An aspartate follows a pair of prolines near the N-terminus of the target, a tetratricopeptide repeat-containing protein from Halovenus. It sits at one end of a helical surface that mixes small hydrophobic side chains with polar and charged ones, and a nanobody was modelled against this surface. All structures and changes in binding described here came from computation, with nothing measured at the bench.

Target sequence: MSHDSPPDVTAVLGQLLSAGQQAAEDGDTETALSTVESAERVISNKVPNEHERKRLLHGCQRVRAHLGPDGTGDGAVAAEYLAAMERQVGEE

Starting nanobody: QVQLQESGGGLVQPGGSLRLSCAASGDVSSLYLTGWYRQSPGKQRELVATIFDDGTTAHVYSVKGRFTISRENAKNAWYLQMNSLKPEDTGVYYCHAFTNRSRQSWGQGTQVTVSS

Predicted starting complex, target first:
Amino acid sequence: MSHDSPPDVTAVLGQLLSAGQQAAEDGDTETALSTVESAERVISNKVPNEHERKRLLHGCQRVRAHLGPDGTGDGAVAAEYLAAMERQVGEE
Amino acid sequence: QVQLQESGGGLVQPGGSLRLSCAASGDVSSLYLTGWYRQSPGKQRELVATIFDDGTTAHVYSVKGRFTISRENAKNAWYLQMNSLKPEDTGVYYCHAFTNRSRQSWGQGTQVTVSS
């Protein structure tokens, strides 16, 4: 099933999610969390498909849960969520 | 088909400020996503900040709270106010736009150097 997000939206999200993945892998949780916050604004305001939007926001929530003050701090798991979200944006 | 012209780069001390401007000309009927990227020596061009036609913005974390992007849709222009500049902000800054949802345009780049 082809994905209908506008190309400018997918380009920005891809760059943010890739940057967040790299930050999470590097253990830079502050950068990863801030990058996810930026992605959440774009997802909420610019992703038109409701199911895609909800899935992407859920992924952001999972990243925050793993990297936030109450999380395990596991950057590898957070990076896996971000990579999955990036594939979802590029393909879905 | 769309030309982007940057201005406002230069040499500035750490802690200083610069304001970059981008003006679009040519076939500017559909400016959607606009923004700024930068390239430090030896590195790939990276996103700095973007702003959609509806005002939705995104910034990389390293510039959050220090850089502010804005745009004037009526003038086909967008701006990057850079405050509290650090040496790591040094690089060539490029304005960027999506012009018809799928086509991208880039400026020629303006040098920003933050050095004592």
């Amino acid at each position: 099933m082809s994905h209908d997000s506008p190309p400018d939206v997918t380009a920005v999200l891809g760059q943010l999610l890739s940057a967040g993945q790299q930050a999470a892998e590097d253990g830079d949780t502050e950068t990863a969390l801030s990058t996810v916050e930026s992605a959440e604004r774009v997802i909420s305001n610019k992703v038109p498909n409701e199911h895609e939007r909800k899935r992407l926001l859920h992924g952001c929530q999972r990243v925050r849960a793993h990297l936030g003050p109450d999380g395990t701090g596991d950057g590898a798991v957070a990076a896996e969520y971000l990579a999955a979200m990036e594939r979802q944006v590029g393909e879905e | 088909q769309v030309q982007l012209q940057e201005s406002g780069g230069g040499l500035v001390q750490p802690g200083g400020s610069l304001r970059l401007s981008c003006a679009a000309s040519g076939d500017v009927s559909s400016l959607y996503l606009t923004g700024w990227y930068r390239q430090s020596p030896g590195k790939q061009r990276e996103l700095v900040a973007t702003i959609f036609d509806d005002g939705t913005t995104a910034h990389v974390y390293s510039v959050k709270g220090r850089f502010t992007i804005s745009r004037e849709n009526a003038k086909n222009a967008w701006y990057l106010q850079m405050n509290s500049l650090k040496p790591e902000d040094t690089g060539v800054y490029y304005c960027h736009a999506f012009t018809n949802r799928s086509r991208q345009s880039w400026g020629q780049g303006t040098q920003v150097t933050v050095s004592s």

Both chains are numbered sequentially, without an antibody numbering scheme. At the outset, the nanobody's Leu33 in CDR1 and Phe98 in CDR3 lay against the target's Asp8. CDR2 reached target residues Val9, Val42, Asn45 and Lys46, while framework Tyr61 hydrogen-bonded to the target's Glu30. Each design was compared with the working design, the best one up to that point.

F52D, in CDR2, was predicted to impair binding severely. The phenylalanine had rested on the target's Val9, Val42 and Lys46, and with aspartate the complex could not be modelled reliably. A short carboxylate probably cannot cover two valines, even with a lysine nearby to offset its charge.

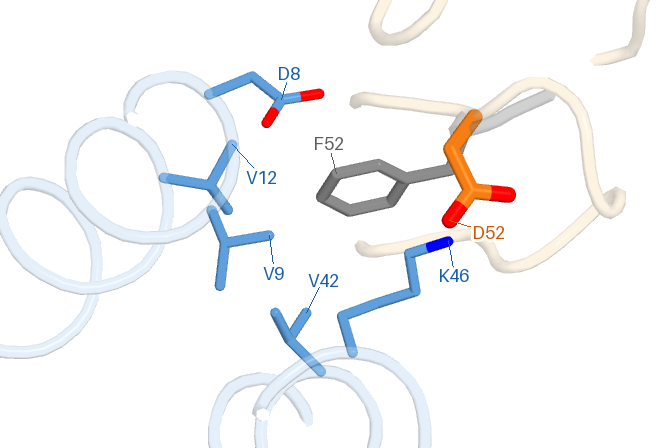
F52D overlaid on the earlier pose near target Val9, Val42 and Lys46, with the old side chain gray, the new one orange and target residues blue. Here and below, any dashes link polar atoms that lie close in one sampled model; the text counts only contacts that most of the models share.

With R101S, in CDR3, predicted binding was weaker. The arginine had only grazed the target's Pro6, Pro7 and Asp8, yet the serine design had no dependable placement. Such light contacts hardly explained the loss, although a positive charge near Asp8 may have helped.

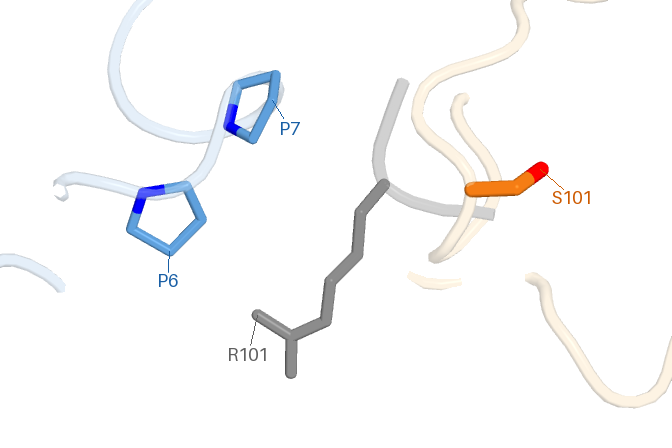
R101S overlaid on the earlier pose beside target Pro6 and Pro7.

The CDR2 replacement T56S was expected to give a much weaker binder. Threonine had hydrogen-bonded to the target's Asn45 and leaned on both Asn45 and Lys46; with serine, the docking became uncertain. Serine keeps the hydroxyl but lacks the methyl, which suggests that nonpolar bulk mattered here.

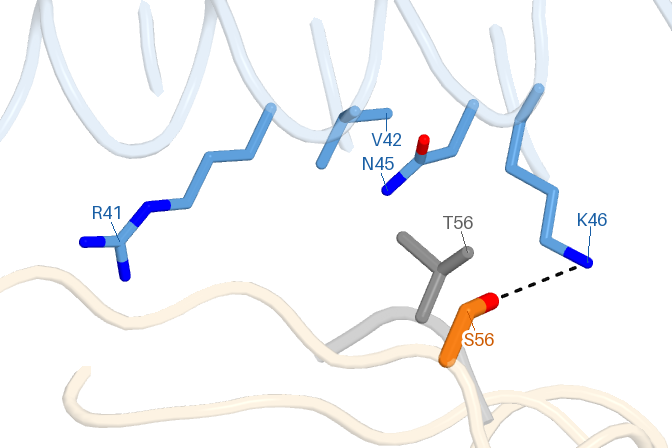
T56S with target Arg41, Val42, Asn45 and Lys46.

S102G, in CDR3, was predicted to destabilize the complex. Serine's glancing contact with the target's Pro7 disappeared, and the nanobody's Asp54 stopped packing against target Lys46. Glycine may have loosened the loop.

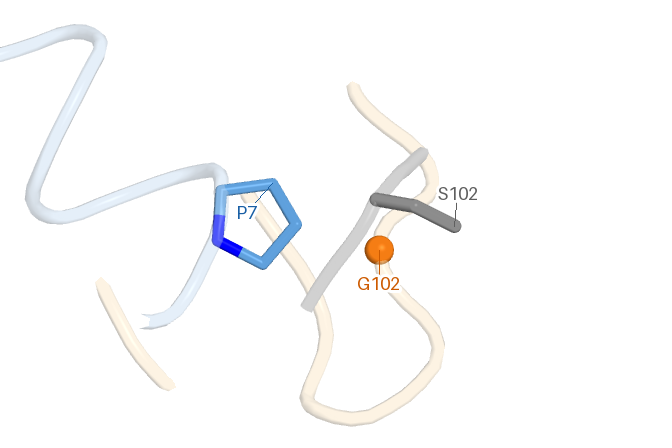
S102G next to target Pro7.

The design combining H59F in CDR2 with R101G was predicted to bind far more weakly. His59 had made a backbone hydrogen bond to the target's Ser38, and Arg101 had brushed the stretch from Pro6 to Asp8. No trustworthy pose emerged, and the damage could not be divided between the two replacements.

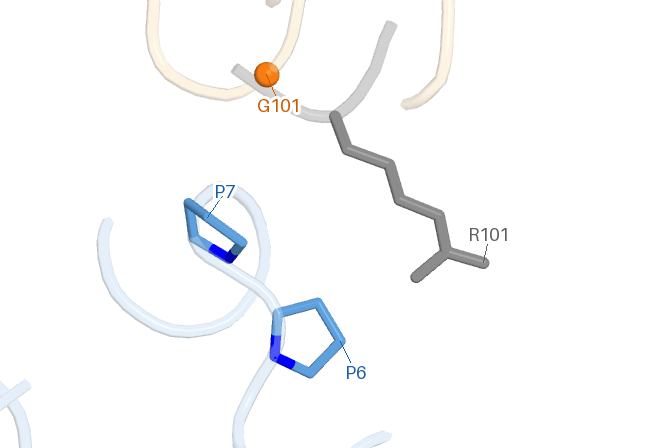
R101G near target Pro6 and Pro7.

Predicted binding was much weaker with F52E, which left the nanobody's position unresolved. Glutamate reaches farther than aspartate, but it likewise put a charge where the ring had covered the target's Val9 and Val42, probably at a high cost in desolvation.

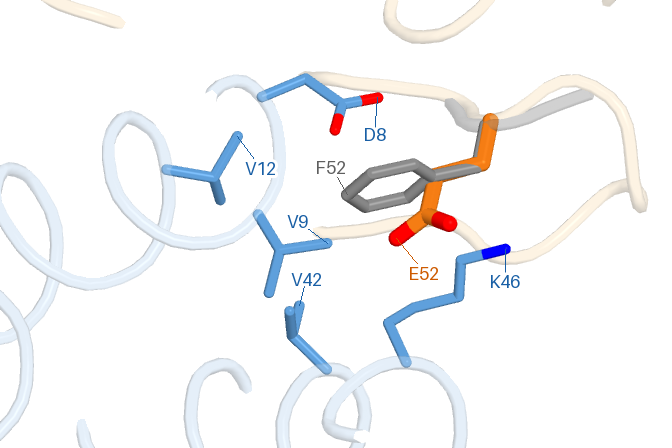
F52E overlaid on the earlier pose among target Asp8, Val9, Val12, Val42 and Lys46.

Y32E, in CDR1, was predicted to destabilize the complex greatly. Tyrosine had made only marginal contact with the target's Asp8, and the glutamate design found no convincing arrangement. Repulsion between the two carboxylates is a plausible cause.

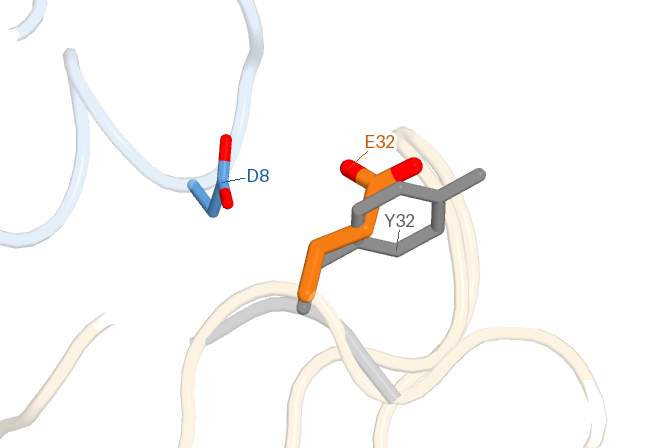
Y32E overlaid on the earlier pose beside target Asp8.

F98P was expected to make the nanobody a far weaker binder. The CDR3 ring had lain across the target's Pro7, Asp8 and Ala11, and no reliable complex was obtained with proline. It offers less surface and no backbone NH, so both packing and loop shape may have suffered.

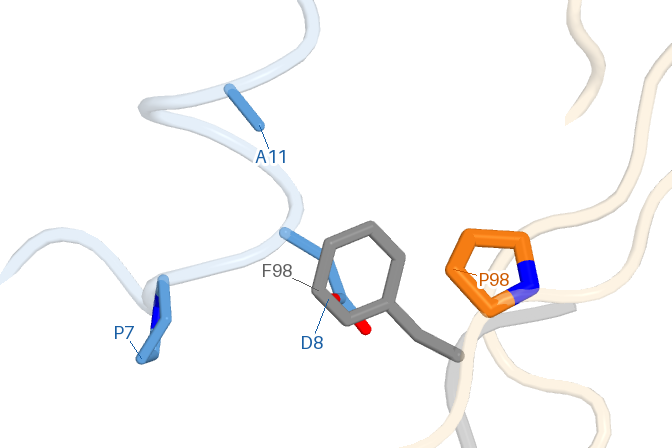
F98P with target Pro7, Asp8 and Ala11.

Q104R, also in CDR3, was predicted to improve binding, and it entered the working design. Glutamine had made no consistent contact, and arginine only skimmed the target's Ala11, so the benefit was probably indirect. The nanobody's Ser102 now settled on Pro7 and its Val63 on Glu30, while its Arg101 formed a salt bridge and a backbone hydrogen bond with Asp8. In exchange, nanobody residues Asp54 and Thr56 lost packing on Lys46, and Tyr61 on Thr31.

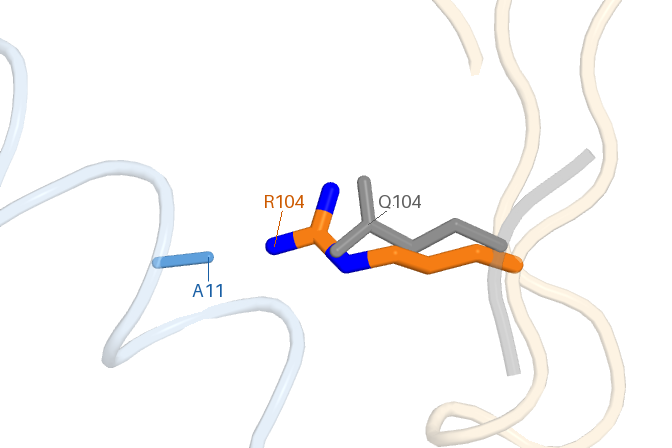
Q104R near target Ala11.

Together, F98N and R101F were predicted to impair binding. Asn98 hydrogen-bonded to the target's Asp8 but gave up the ring's contact with Ala11. Phe101 kept none of arginine's hold on Pro6 and Asp8, and the nanobody's Ser102 left Pro7. One new hydrogen bond apparently could not make up for these combined losses.

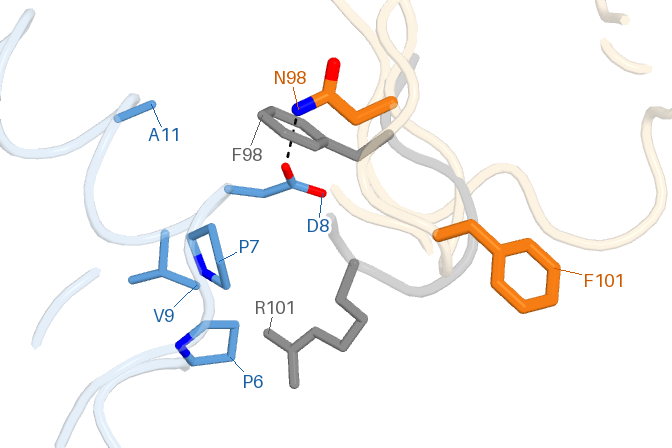
F98N and R101F along target Pro6 to Val9 and Ala11.

R101N with S102A was predicted to bind much more weakly. Before the change, Arg101 had paired with the target's Asp8 and Ser102 had rested on Pro7; afterwards the pose was uncertain. Asparagine cannot form the salt bridge, but alanine's share of the effect was not isolated.

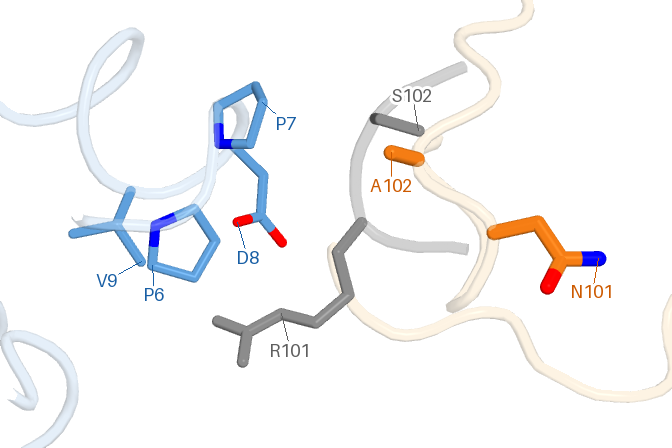
R101N and S102A overlaid on the earlier pose along target Pro6 to Val9.

A58V, in CDR2, made predicted binding far weaker. Alanine had already been packed against the target's Leu16, and the valine design could not be docked with confidence. In this arrangement there may have been no room for two more methyl groups.

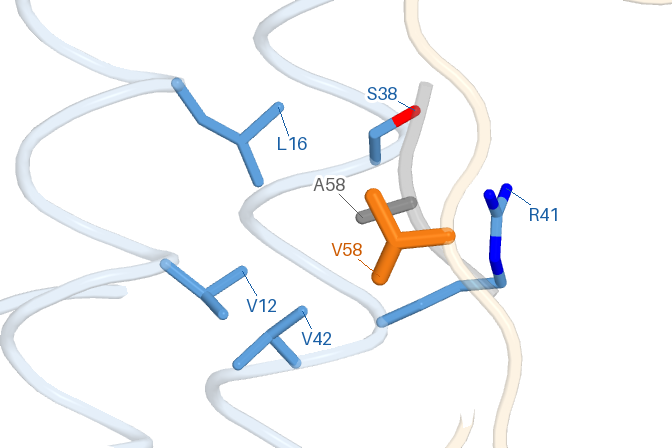
A58V among target Val12, Leu16, Ser38, Arg41 and Val42.

R101S, now on the Q104R background, was predicted to impair binding severely, and it again yielded no clear pose. The loss was larger than before, consistent with arginine now having a salt bridge and a backbone hydrogen bond to the target's Asp8 to give up.

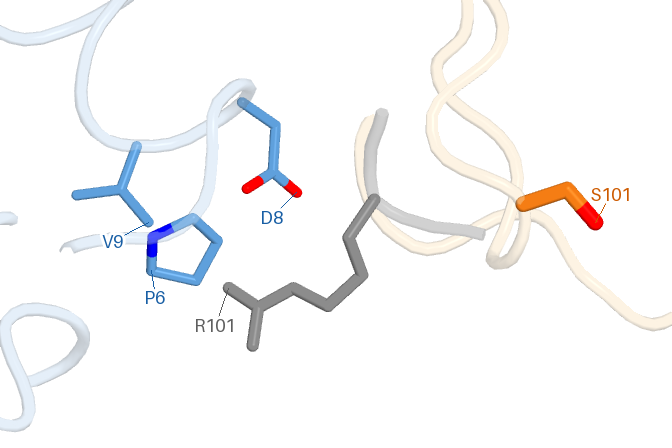
R101S overlaid on the earlier pose near target Pro6, Asp8 and Val9.

The R101K design was expected to be a much weaker binder. Lysine preserved the charge facing the target's Asp8, yet the model no longer settled on a binding mode. Charge alone therefore seemed insufficient, perhaps because arginine's guanidinium reaches farther and can engage both carboxylate oxygens.

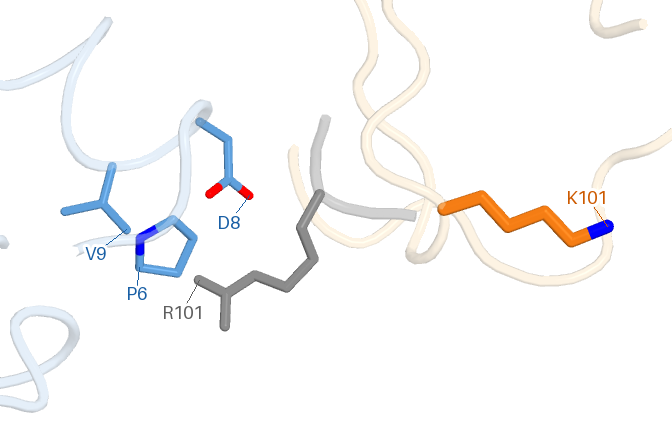
R101K overlaid on the earlier pose near target Pro6, Asp8 and Val9.

L33A and T56L together were predicted to stabilize the complex, and both were carried forward. Ala33 lost leucine's contact with the target's Val12 but stayed against Asp8 and gained a backbone hydrogen bond to it. Leu56 traded the hydrogen bond to Asn45 for packing on Val42 and Lys46, in keeping with a preference for nonpolar bulk.

The nanobody's Phe52 spread onto Asp8 and Val12, possibly using space vacated by Leu33, and its Tyr61 regained Thr31. Packing was lost between nanobody Ala58 and target Leu16, Val63 and Glu30, and Arg101 and Pro6. Neither replacement was tried alone, so the credit belonged to the pair.

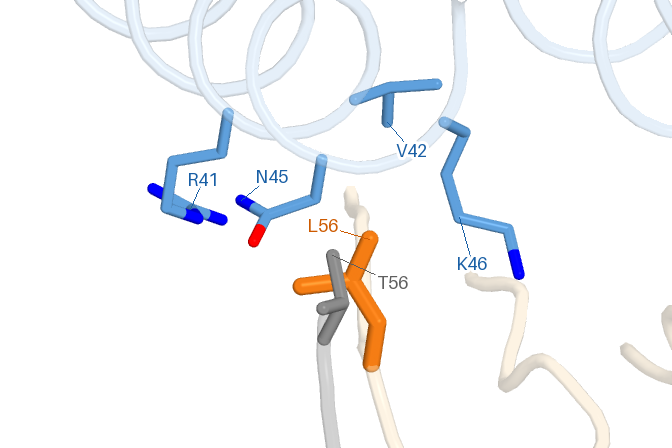
T56L with target Arg41, Val42, Asn45 and Lys46.

With A58V on this background, predicted binding was stronger, and valine joined the working design. Alanine had by now been only loosely touching the target's Leu16, Ser38, Arg41 and Val42, whereas valine packed against Leu16. The preceding pair of replacements had probably opened a gap, so that a side chain that was too large earlier now fitted.

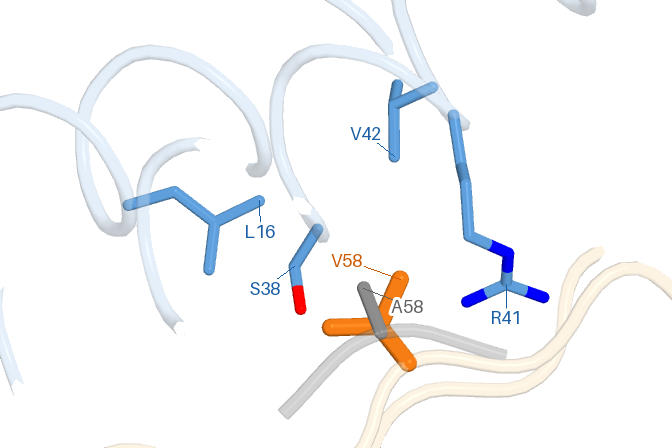
A58V with target Leu16, Ser38, Arg41 and Val42.

A33G was predicted to destabilize the complex substantially. Alanine had both packed on the target's Asp8 and made a backbone hydrogen bond to it, and with glycine no credible pose remained. Glycine could in principle keep that bond, so the missing methyl or a more flexible CDR1 was the likelier cause.

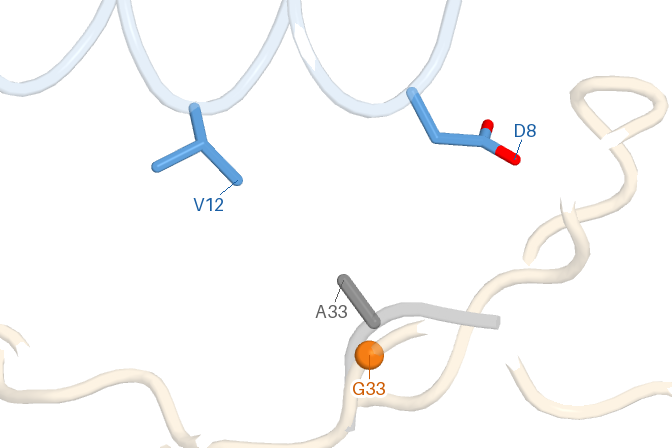
A33G near target Asp8 and Val12.

The F52L design was predicted to bind far more weakly. Phenylalanine had come to span the target's Asp8, Val9, Val12, Val42 and Lys46, and leucine did not sustain a well-defined complex. Taken with the two acidic replacements, this suggested that the site needed the broad, flat ring as well as hydrophobicity.

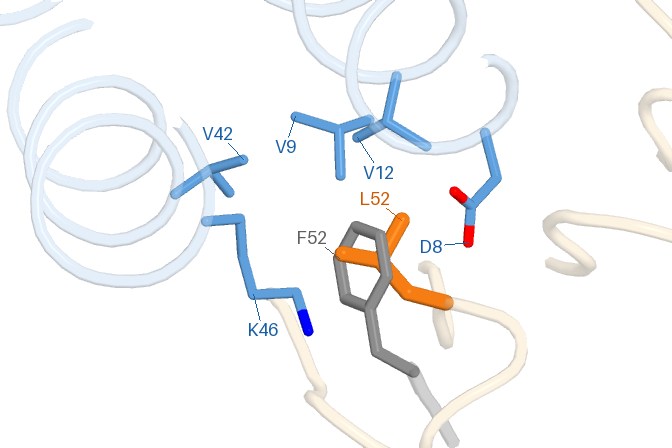
F52L among target Asp8, Val9, Val12, Val42 and Lys46.

The best design overall carried L33A, T56L, A58V and Q104R. It was predicted to bind much more tightly than the starting nanobody, although confidence in its modelled interface was only moderate.

Final nanobody: QVQLQESGGGLVQPGGSLRLSCAASGDVSSLYATGWYRQSPGKQRELVATIFDDGLTVHVYSVKGRFTISRENAKNAWYLQMNSLKPEDTGVYYCHAFTNRSRRSWGQGTQVTVSS

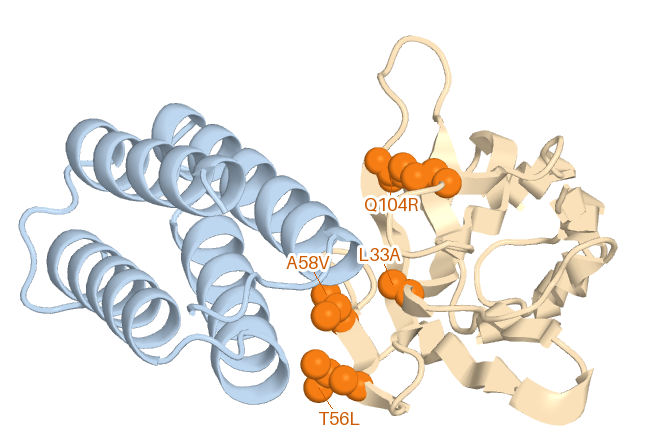
The final complex, with the target pale blue, the nanobody pale orange and side chains that differ from the start as orange spheres.

For this target, the predictions favored a hydrophobic core in CDR2: phenylalanine at 52 over the target's Val9, Val12 and Val42, leucine at 56 against Val42 and Lys46, and valine at 58 on Leu16, the last only once Ala33 and Leu56 were present. Around the target's Pro7, Asp8 and Ala11, they favored the nanobody's Tyr32, Ala33, Phe98 and Ser102. Arginine was preferred at 104, and also at 101 whenever that position was varied, although neither was among the final model's firm contacts.

Polar contacts, whose side chains were left unvaried, completed the interface. The nanobody's Tyr37 bonded to the target's Gln15, Asp54 to Lys46, Thr57 to Arg41 through a backbone hydrogen bond, Tyr61 to Glu30, and Lys64 to Ser34 and Ser38. The predictions disfavored acids at 32 or 52, leucine in place of the ring at 52, serine at 56, proline at 98, glycine at 33 or 102, and even lysine at 101.